Mutations in a minibinder against a DUF3168 domain-containing protein

A helical methionine lies amid leucines, a glutamine and a second methionine at the binding site on the target, a DUF3168 domain-containing protein from Comamonadaceae. All structures and outcomes here are computed predictions, untested by experiment.

Target sequence: MSLEADFTQLIMMLCPRITPDVADVGTQTPYVIWEQVGGTSLRFLDGTAADKRRAEIQFTVWHTTRGAANALMLQIEDLLCTSTATLQAQPLGGLGAGFDDADELKGAVMSFSIWGAR

Starting binder, 66 residues: DPRITEAELRRLADRMAALFGEGGRARLVSSDADSAEFEFEWRNDKGSPARQRPRFSKAILALFVR

The two are predicted to dock like this:
Amino acid sequence: MSLEADFTQLIMMLCPRITPDVADVGTQTPYVIWEQVGGTSLRFLDGTAADKRRAEIQFTVWHTTRGAANALMLQIEDLLCTSTATLQAQPLGGLGAGFDDADELKGAVMSFSIWGAR
Amino acid sequence: DPRITEAELRRLADRMAALFGEGGRARLVSSDADSAEFEFEWRNDKGSPARQRPRFSKAILALFVR
């Protein structure tokens, strides 16, 4: 199972509405969006893929209040960083804020360097 | 390396139902040696019924059972 499937299943235990890039119109809050913003691919000298890779993933929690958005993001941070049998995650900085003026949503943003299954 | 029991999976489904707010439901659909499938039902922001049926690995589920 890929590192994306792994962090998706972990996060679904906190918030079942997690999608890459964009959410469908009408998605109930809270929901989580993720986007890969970098990473490293590994190859052996014969050109075959390694069984692990590193991805830099940005998560955004969208919620109705700042406090609720921040609280869920901090739960996600703790879950990702402590699930070491599944993947290896380290924060790339701290908690940031996002805004969606159209729907009056509050975003909590955090990025991670994640090592896991290719 | 304890096996997750069906009773533990049903209790986990009940706990997951709370993630969907009032009127949300979750149930165990099936399980095999490595995974379990759940069905979630809720009302979206427009009041329409919504449903999903994810399948989770038992390695991940084991982190959440008691």

That methionine, target Met13, initially touches both binder helices and a strand. Each step mutates the baseline, meaning the best design so far.

The first step changes phenylalanine 20 to serine in the binder's first helix and phenylalanine 40 to tyrosine in its second strand. The former rests on target Pro16; the latter grazes Met12. Relative to the starting design, the pair makes a far better predicted binder and becomes the baseline. Ser20 hydrogen-bonds through its backbone to target Arg17, Tyr40 packs against Met12 and Pro16, and the backbones of binder Glu22 and Arg43 bond to target Gln28. The smaller residue may let this edge settle closer, though neither mutation is tested alone.

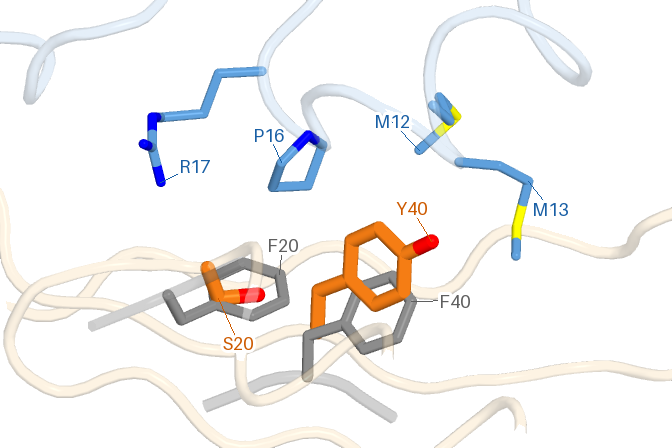
Phenylalanine 20 to serine and phenylalanine 40 to tyrosine near target Met12, Pro16 and Arg17, with old side chains gray, new ones orange and target residues blue. These views use one predicted model apiece and draw its polar contacts as dashes; the description keeps to bonds found in a majority of the models.

Next comes phenylalanine 56 to leucine, at a fourth-strand position covering target Gln9, Met12 and Met13. The predicted affinity trails the baseline's by a wide margin. Leucine retains only Gln9, and is probably too short to reach the methionines.

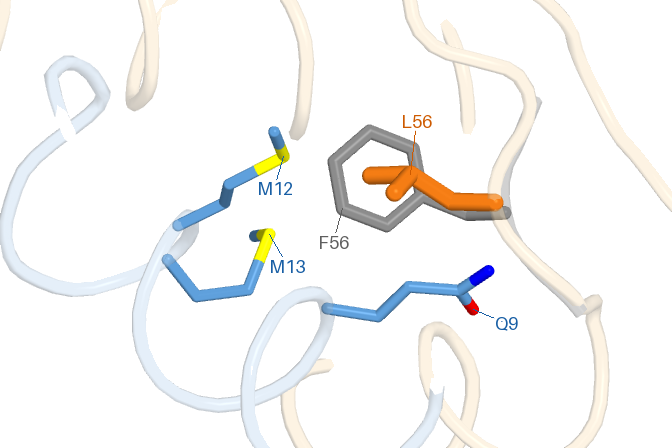
Phenylalanine 56 to leucine, with target Gln9, Met12 and Met13.

Tyrosine 40 to phenylalanine, over target Met12 and Pro16, is paired with isoleucine 60 to phenylalanine, where the second helix meets target Asp6, Gln9, Leu10 and Thr86. Bearing these mutations, the binder is predicted to bind far less strongly. No reliable pose emerges. A ring may overcrowd the space at 60, but the lost hydroxyl at 40 could also matter.

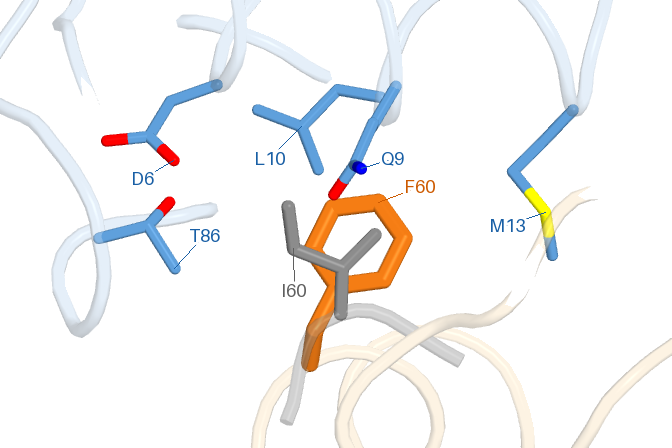
Isoleucine 60 to phenylalanine, with target Asp6, Gln9, Leu10 and Thr86.

Methionine 16 to glutamine alters a first-helix residue lying against target Met13. Relative to the baseline, it makes a poorer predicted binder. Glutamine keeps that contact and hydrogen-bonds to the target's Met12 backbone, but binder Leu19 leaves Met13 and binder Phe64 leaves Leu10. In this sequence, the lost packing may outweigh the new bond.

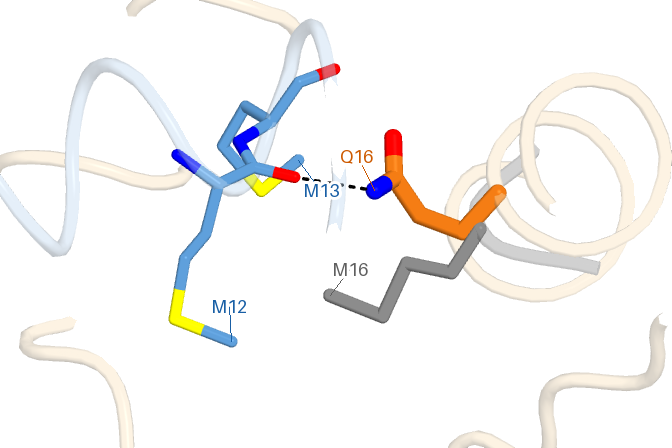
Methionine 16 to glutamine, with target Met12 and Met13.

The following step combines isoleucine 60 to glutamate with leucine 63 to glutamate. The isoleucine sits among target Asp6, Gln9, Leu10 and Thr86, while the leucine brushes Leu10, Ser83 and Thr86. Computed affinity falls far below the baseline's, and the binder's placement becomes uncertain. Negative charges plausibly suit neither the greasy Leu10 nor the acidic Asp6.

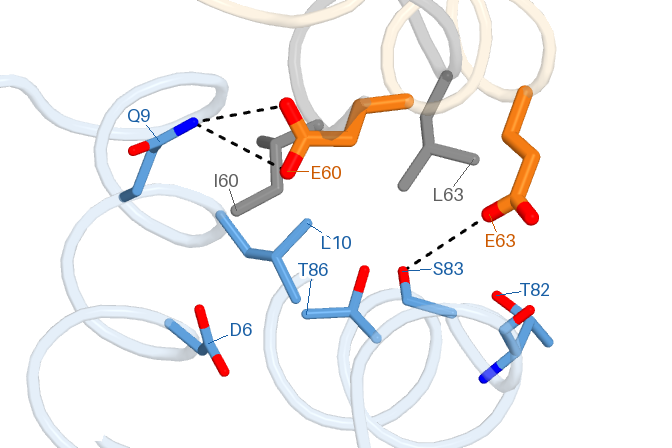
Isoleucine 60 to glutamate and leucine 63 to glutamate, with target Asp6, Leu10, Ser83 and Thr86.

Leucine 19 to isoleucine, against target Met13 and Leu14, is combined with isoleucine 60 to serine and phenylalanine 64 to alanine, second-helix positions that share target Leu10. Phe64 also meets target Met13 and Leu79. The binder is expected to bind much less strongly, with no dependable pose. Stripping hydrophobic bulk from the second helix is the likely cause, although the mutations are not separated here.

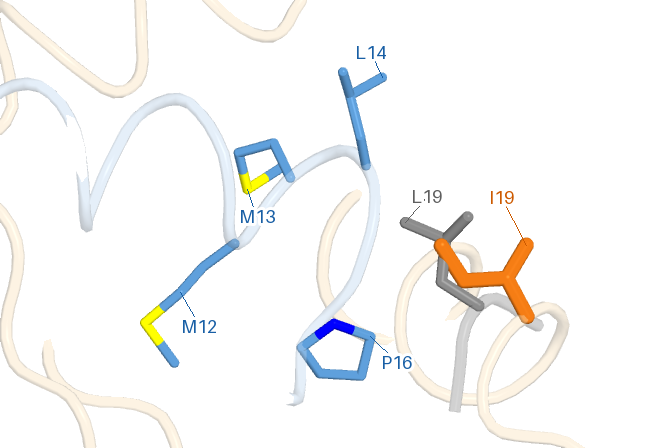
Leucine 19 to isoleucine, laid onto the earlier design's pose, with target Met13, Leu14 and Pro16.

Phenylalanine 56 to methionine revisits the position over target Gln9, Met12 and Met13. It yields a roughly equivalent predicted binder, and the baseline stands. Methionine preserves these contacts, suggesting that nonpolar reach matters more than aromaticity.

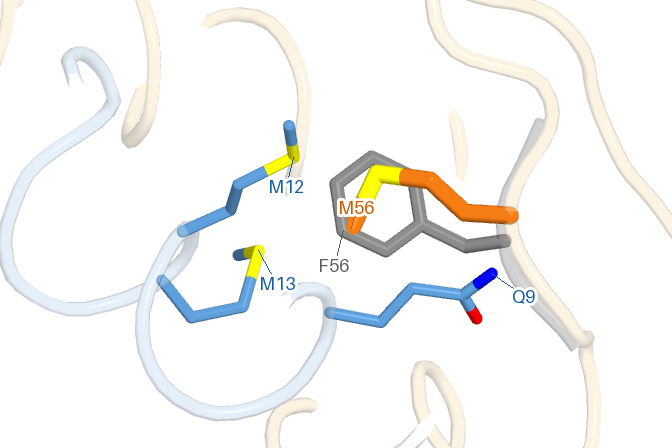
Phenylalanine 56 to methionine, with target Gln9, Met12 and Met13.

Leucine 19 to isoleucine is then made alone, in the first helix beside target Met13 and Leu14. Its predicted affinity exceeds the baseline's, and it is carried forward. Isoleucine keeps both neighbors and adds target Pro16, while binder Tyr40 loses Met12. Branching near the backbone may fit this nonpolar patch better. The result also points to positions 60 and 64 in the earlier triple mutant.

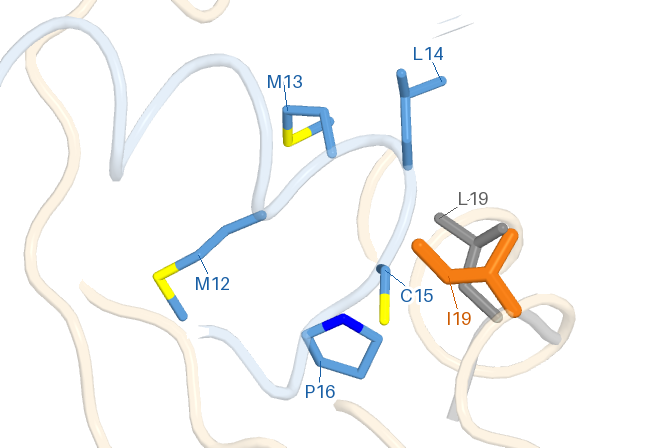
Leucine 19 to isoleucine, with target Met13, Leu14 and Pro16.

Methionine 16 to glutamine, on target Met13, returns with aspartate 1 to glycine and serine 48 to glutamate, both lacking steady target contact. So mutated, the binder has about the same predicted strength, and the baseline is retained. Gln16 still touches Met13, without the hydrogen bond to Met12. The contacts do not explain why glutamine is tolerated here.

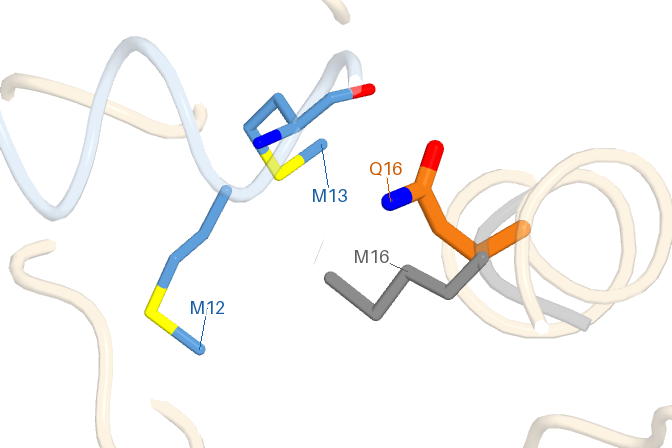
Methionine 16 to glutamine, with target Met12 and Met13.

Serine 57 to tyrosine enlarges a fourth-strand residue whose backbone bonds to target Gln9. Relative to the baseline, it makes a far poorer predicted binder. The bond survives and the ring reaches target Met1, so the contacts leave the drop unexplained.

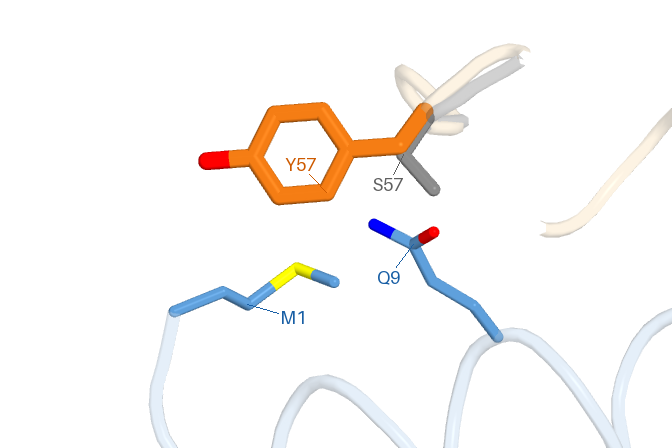
Serine 57 to tyrosine, with target Met1 and Gln9.

Serine 20 to glutamate places a charge where the binder backbone bonds to target Arg17. The modelled affinity lags far behind the baseline's. A salt bridge to Arg17 replaces that bond, but binder Ile19 loses Met13 and Pro16, and binder Glu22 loses Gln28. The longer side chain probably pushes this edge out of position.

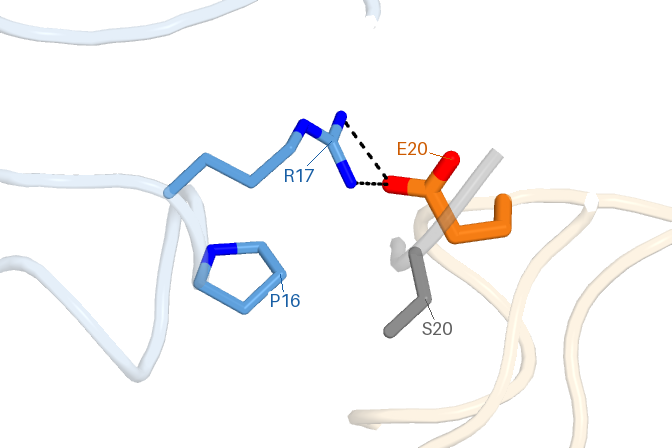
Serine 20 to glutamate, with target Pro16 and Arg17.

Isoleucine 19 to valine shortens the residue touching target Met13, Leu14 and Pro16. Predicted binding strength is essentially unchanged, and isoleucine stays. Valine reaches only Leu14, but a new hydrogen bond from binder Tyr40 to the target's Met12 backbone may compensate.

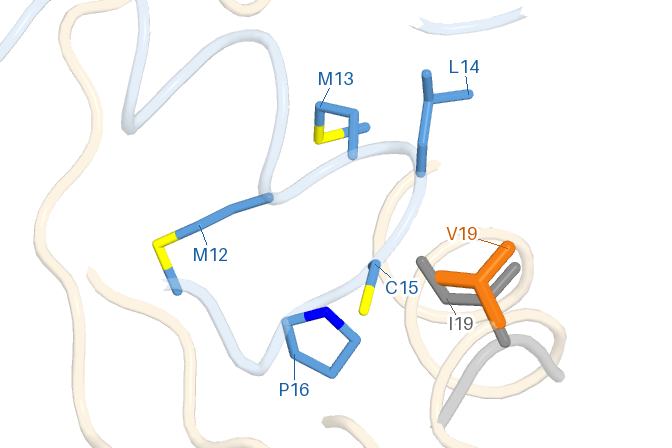
Isoleucine 19 to valine, with target Met13, Leu14 and Pro16.

Serine 20 to tyrosine and, in the adjoining loop, glutamate 22 to asparagine alter residues whose backbones bond to target Arg17 and Gln28, respectively. Together they make a much poorer predicted binder. Tyr20 bonds to the target's Met12 backbone and lies across Met12, Leu14, Cys15 and Pro16, while Asn22 bonds to Arg17. The original backbone bonds vanish, and binder Ile19 loses Met13 and Pro16. Bulk at 20 again appears disruptive, though asparagine may contribute.

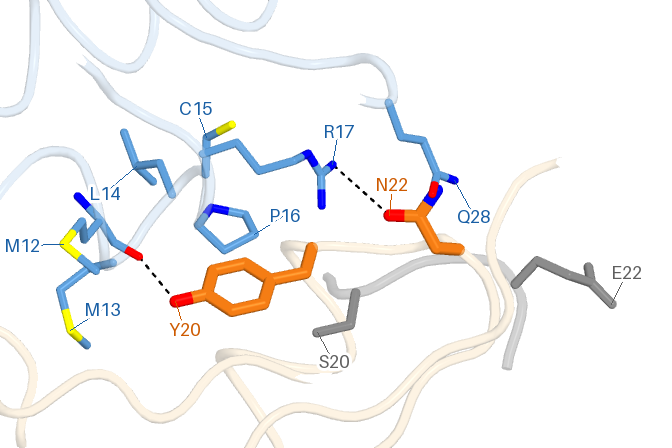
Serine 20 to tyrosine and glutamate 22 to asparagine, with the old binder laid onto the new pose, near target Met12, Pro16, Arg17 and Gln28.

Aspartate 1 to glycine and methionine 16 to glutamine are now joined by lysine 46 to aspartate, in a loop. Only the methionine steadily touches the target, at Met13. Predicted affinity surpasses the baseline's, and all three are adopted. Gln16 packs on Met13 and bonds to the target's Met12 backbone, binder Ser57 gains Met1, and binder Ile19 loses Met13. The otherwise identical step with glutamate 48 was neutral, hinting at a role for aspartate 46, but it makes no steady contact to explain the gain.

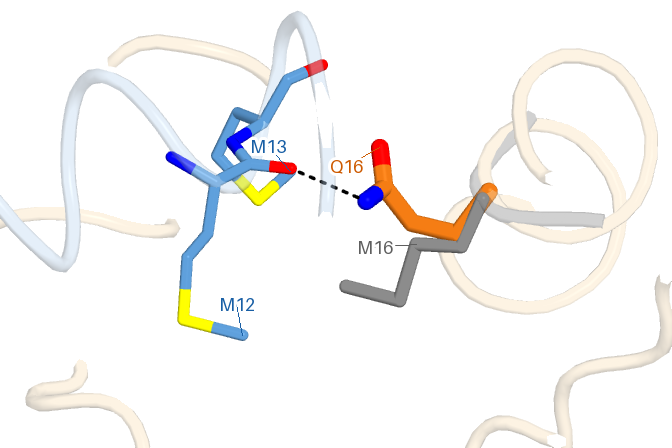
Methionine 16 to glutamine, with target Met12 and Met13.

Isoleucine 19 to tyrosine, over target Leu14 and Pro16, accompanies arginine 55 to proline, whose fourth-strand backbone bonds to target Gln9. Bearing both, the binder is expected to bind less strongly. Pro55 keeps the bond, and Tyr19 touches only Leu14. Valine lost Pro16 without penalty, so ring bulk or proline's rigidity seems a likelier cause.

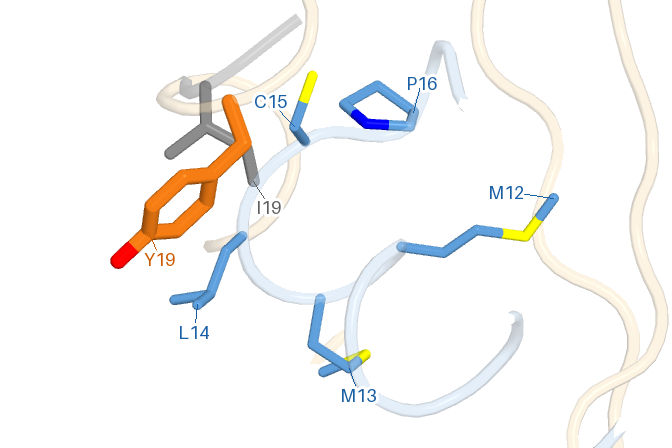
Isoleucine 19 to tyrosine, with target Leu14 and Pro16.

Another step makes arginine 43 to leucine, proline 54 to valine and leucine 61 to isoleucine, at positions meeting target Gln28, Met12 and Met13, respectively. The result is a comparable predicted binder, which is not adopted. Leu43 keeps the backbone bond and Val54 the packing, while Ile61 only skims Met13. These positions appear fairly tolerant.

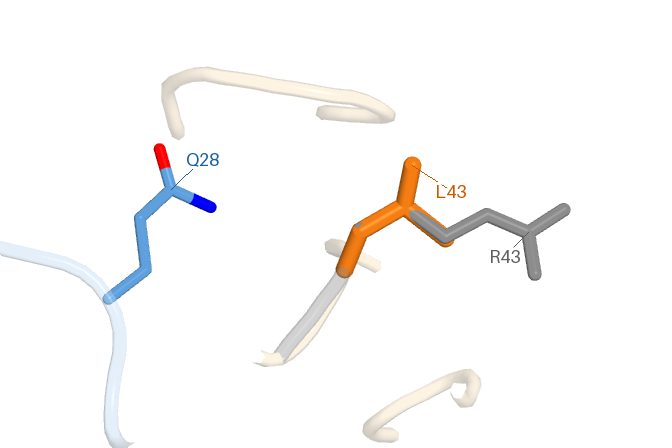
Arginine 43 to leucine, with target Gln28.

Tryptophan 42 to phenylalanine, on the second strand against target Pro16 and Arg17, is paired with phenylalanine 56 to arginine, over target Gln9, Met12 and Met13. The computed affinity falls well short of the baseline's. Phe42 keeps its partners. Arg56 hydrogen-bonds to Gln9 but loses Met13, as do binder Gln16 and Leu61. Uncovering Met13 is the probable cost, although the pairing prevents firm attribution.

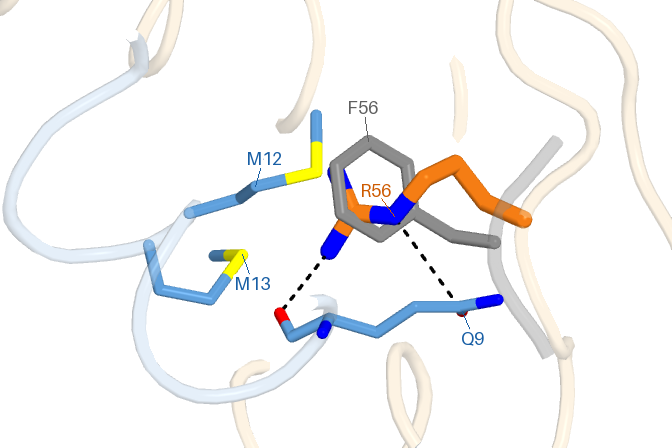
Phenylalanine 56 to arginine, with target Gln9, Met12 and Met13.

Glycine 21 to aspartate, in a loop skirting target Arg17 and Gln28, comes with isoleucine 60 to valine, amid target Asp6, Gln9, Leu10 and Thr86, and leucine 61 to phenylalanine, on target Met13. The binder is predicted to bind far less strongly and finds no convincing pose. Any of these could be responsible, but every variant lacking Ile60 has behaved this way.

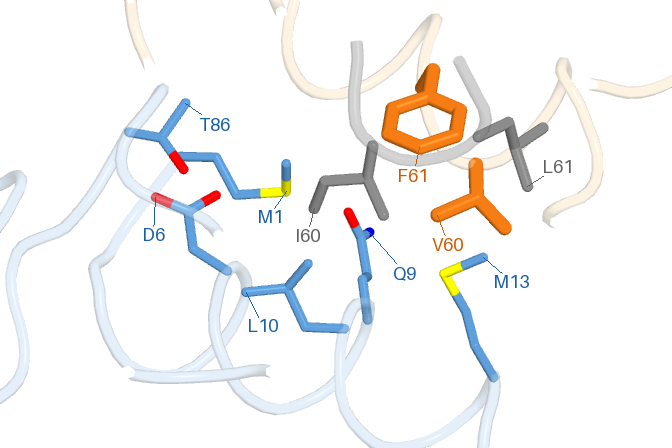
Isoleucine 60 to valine and leucine 61 to phenylalanine, with target Gln9, Leu10, Met13 and Thr86.

Arginine 43 to serine shrinks the second-strand residue whose backbone bonds to target Gln28. It makes an approximately equivalent predicted binder, leaving the baseline in place. The bond persists, presumably because it needs no particular side chain.

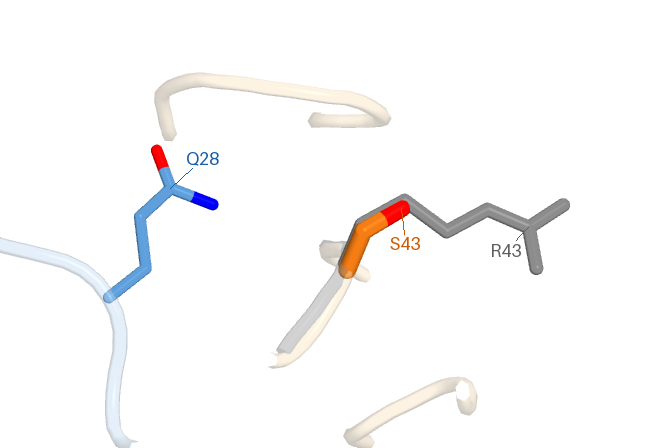
Arginine 43 to serine, with target Gln28.

The best design carries Gly1, Gln16, Ile19, Ser20, Tyr40 and Asp46. It has a confidently modelled interface and is predicted to bind far better than the starting design.

Final sequence: GPRITEAELRRLADRQAAISGEGGRARLVSSDADSAEFEYEWRNDDGSPARQRPRFSKAILALFVR

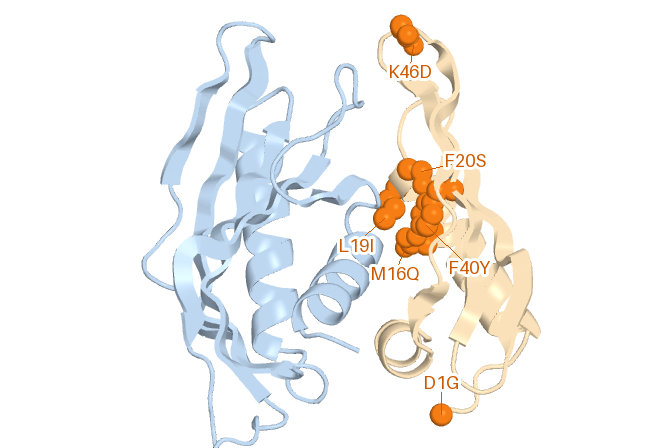
The whole final complex, with the target pale blue, the binder pale orange and side chains that differ from the start as orange spheres.

The predictions favor nonpolar cover over target Leu10, Met12 and Met13. Binder position 56 suits phenylalanine or methionine, rather than a shorter or charged residue. Ile60 and Phe64 are best retained over target Leu10, although neither was mutated alone. Position 19 suits isoleucine or valine against target Leu14, while binder Tyr40 and Trp42 cover target Pro16. Glutamine at 16 is favored only alongside other mutations.

Around this core, the predictions favor hydrogen bonds from the binder backbone: position 20 to target Arg17, 22 and 43 to Gln28, and 55 and 57 to Gln9. Position 43 accepts varied side chains, whereas 20 and 57 do best with a small serine. Larger residues there are to be avoided, even when they offer a salt bridge or extra packing, as are acidic residues facing target Leu10.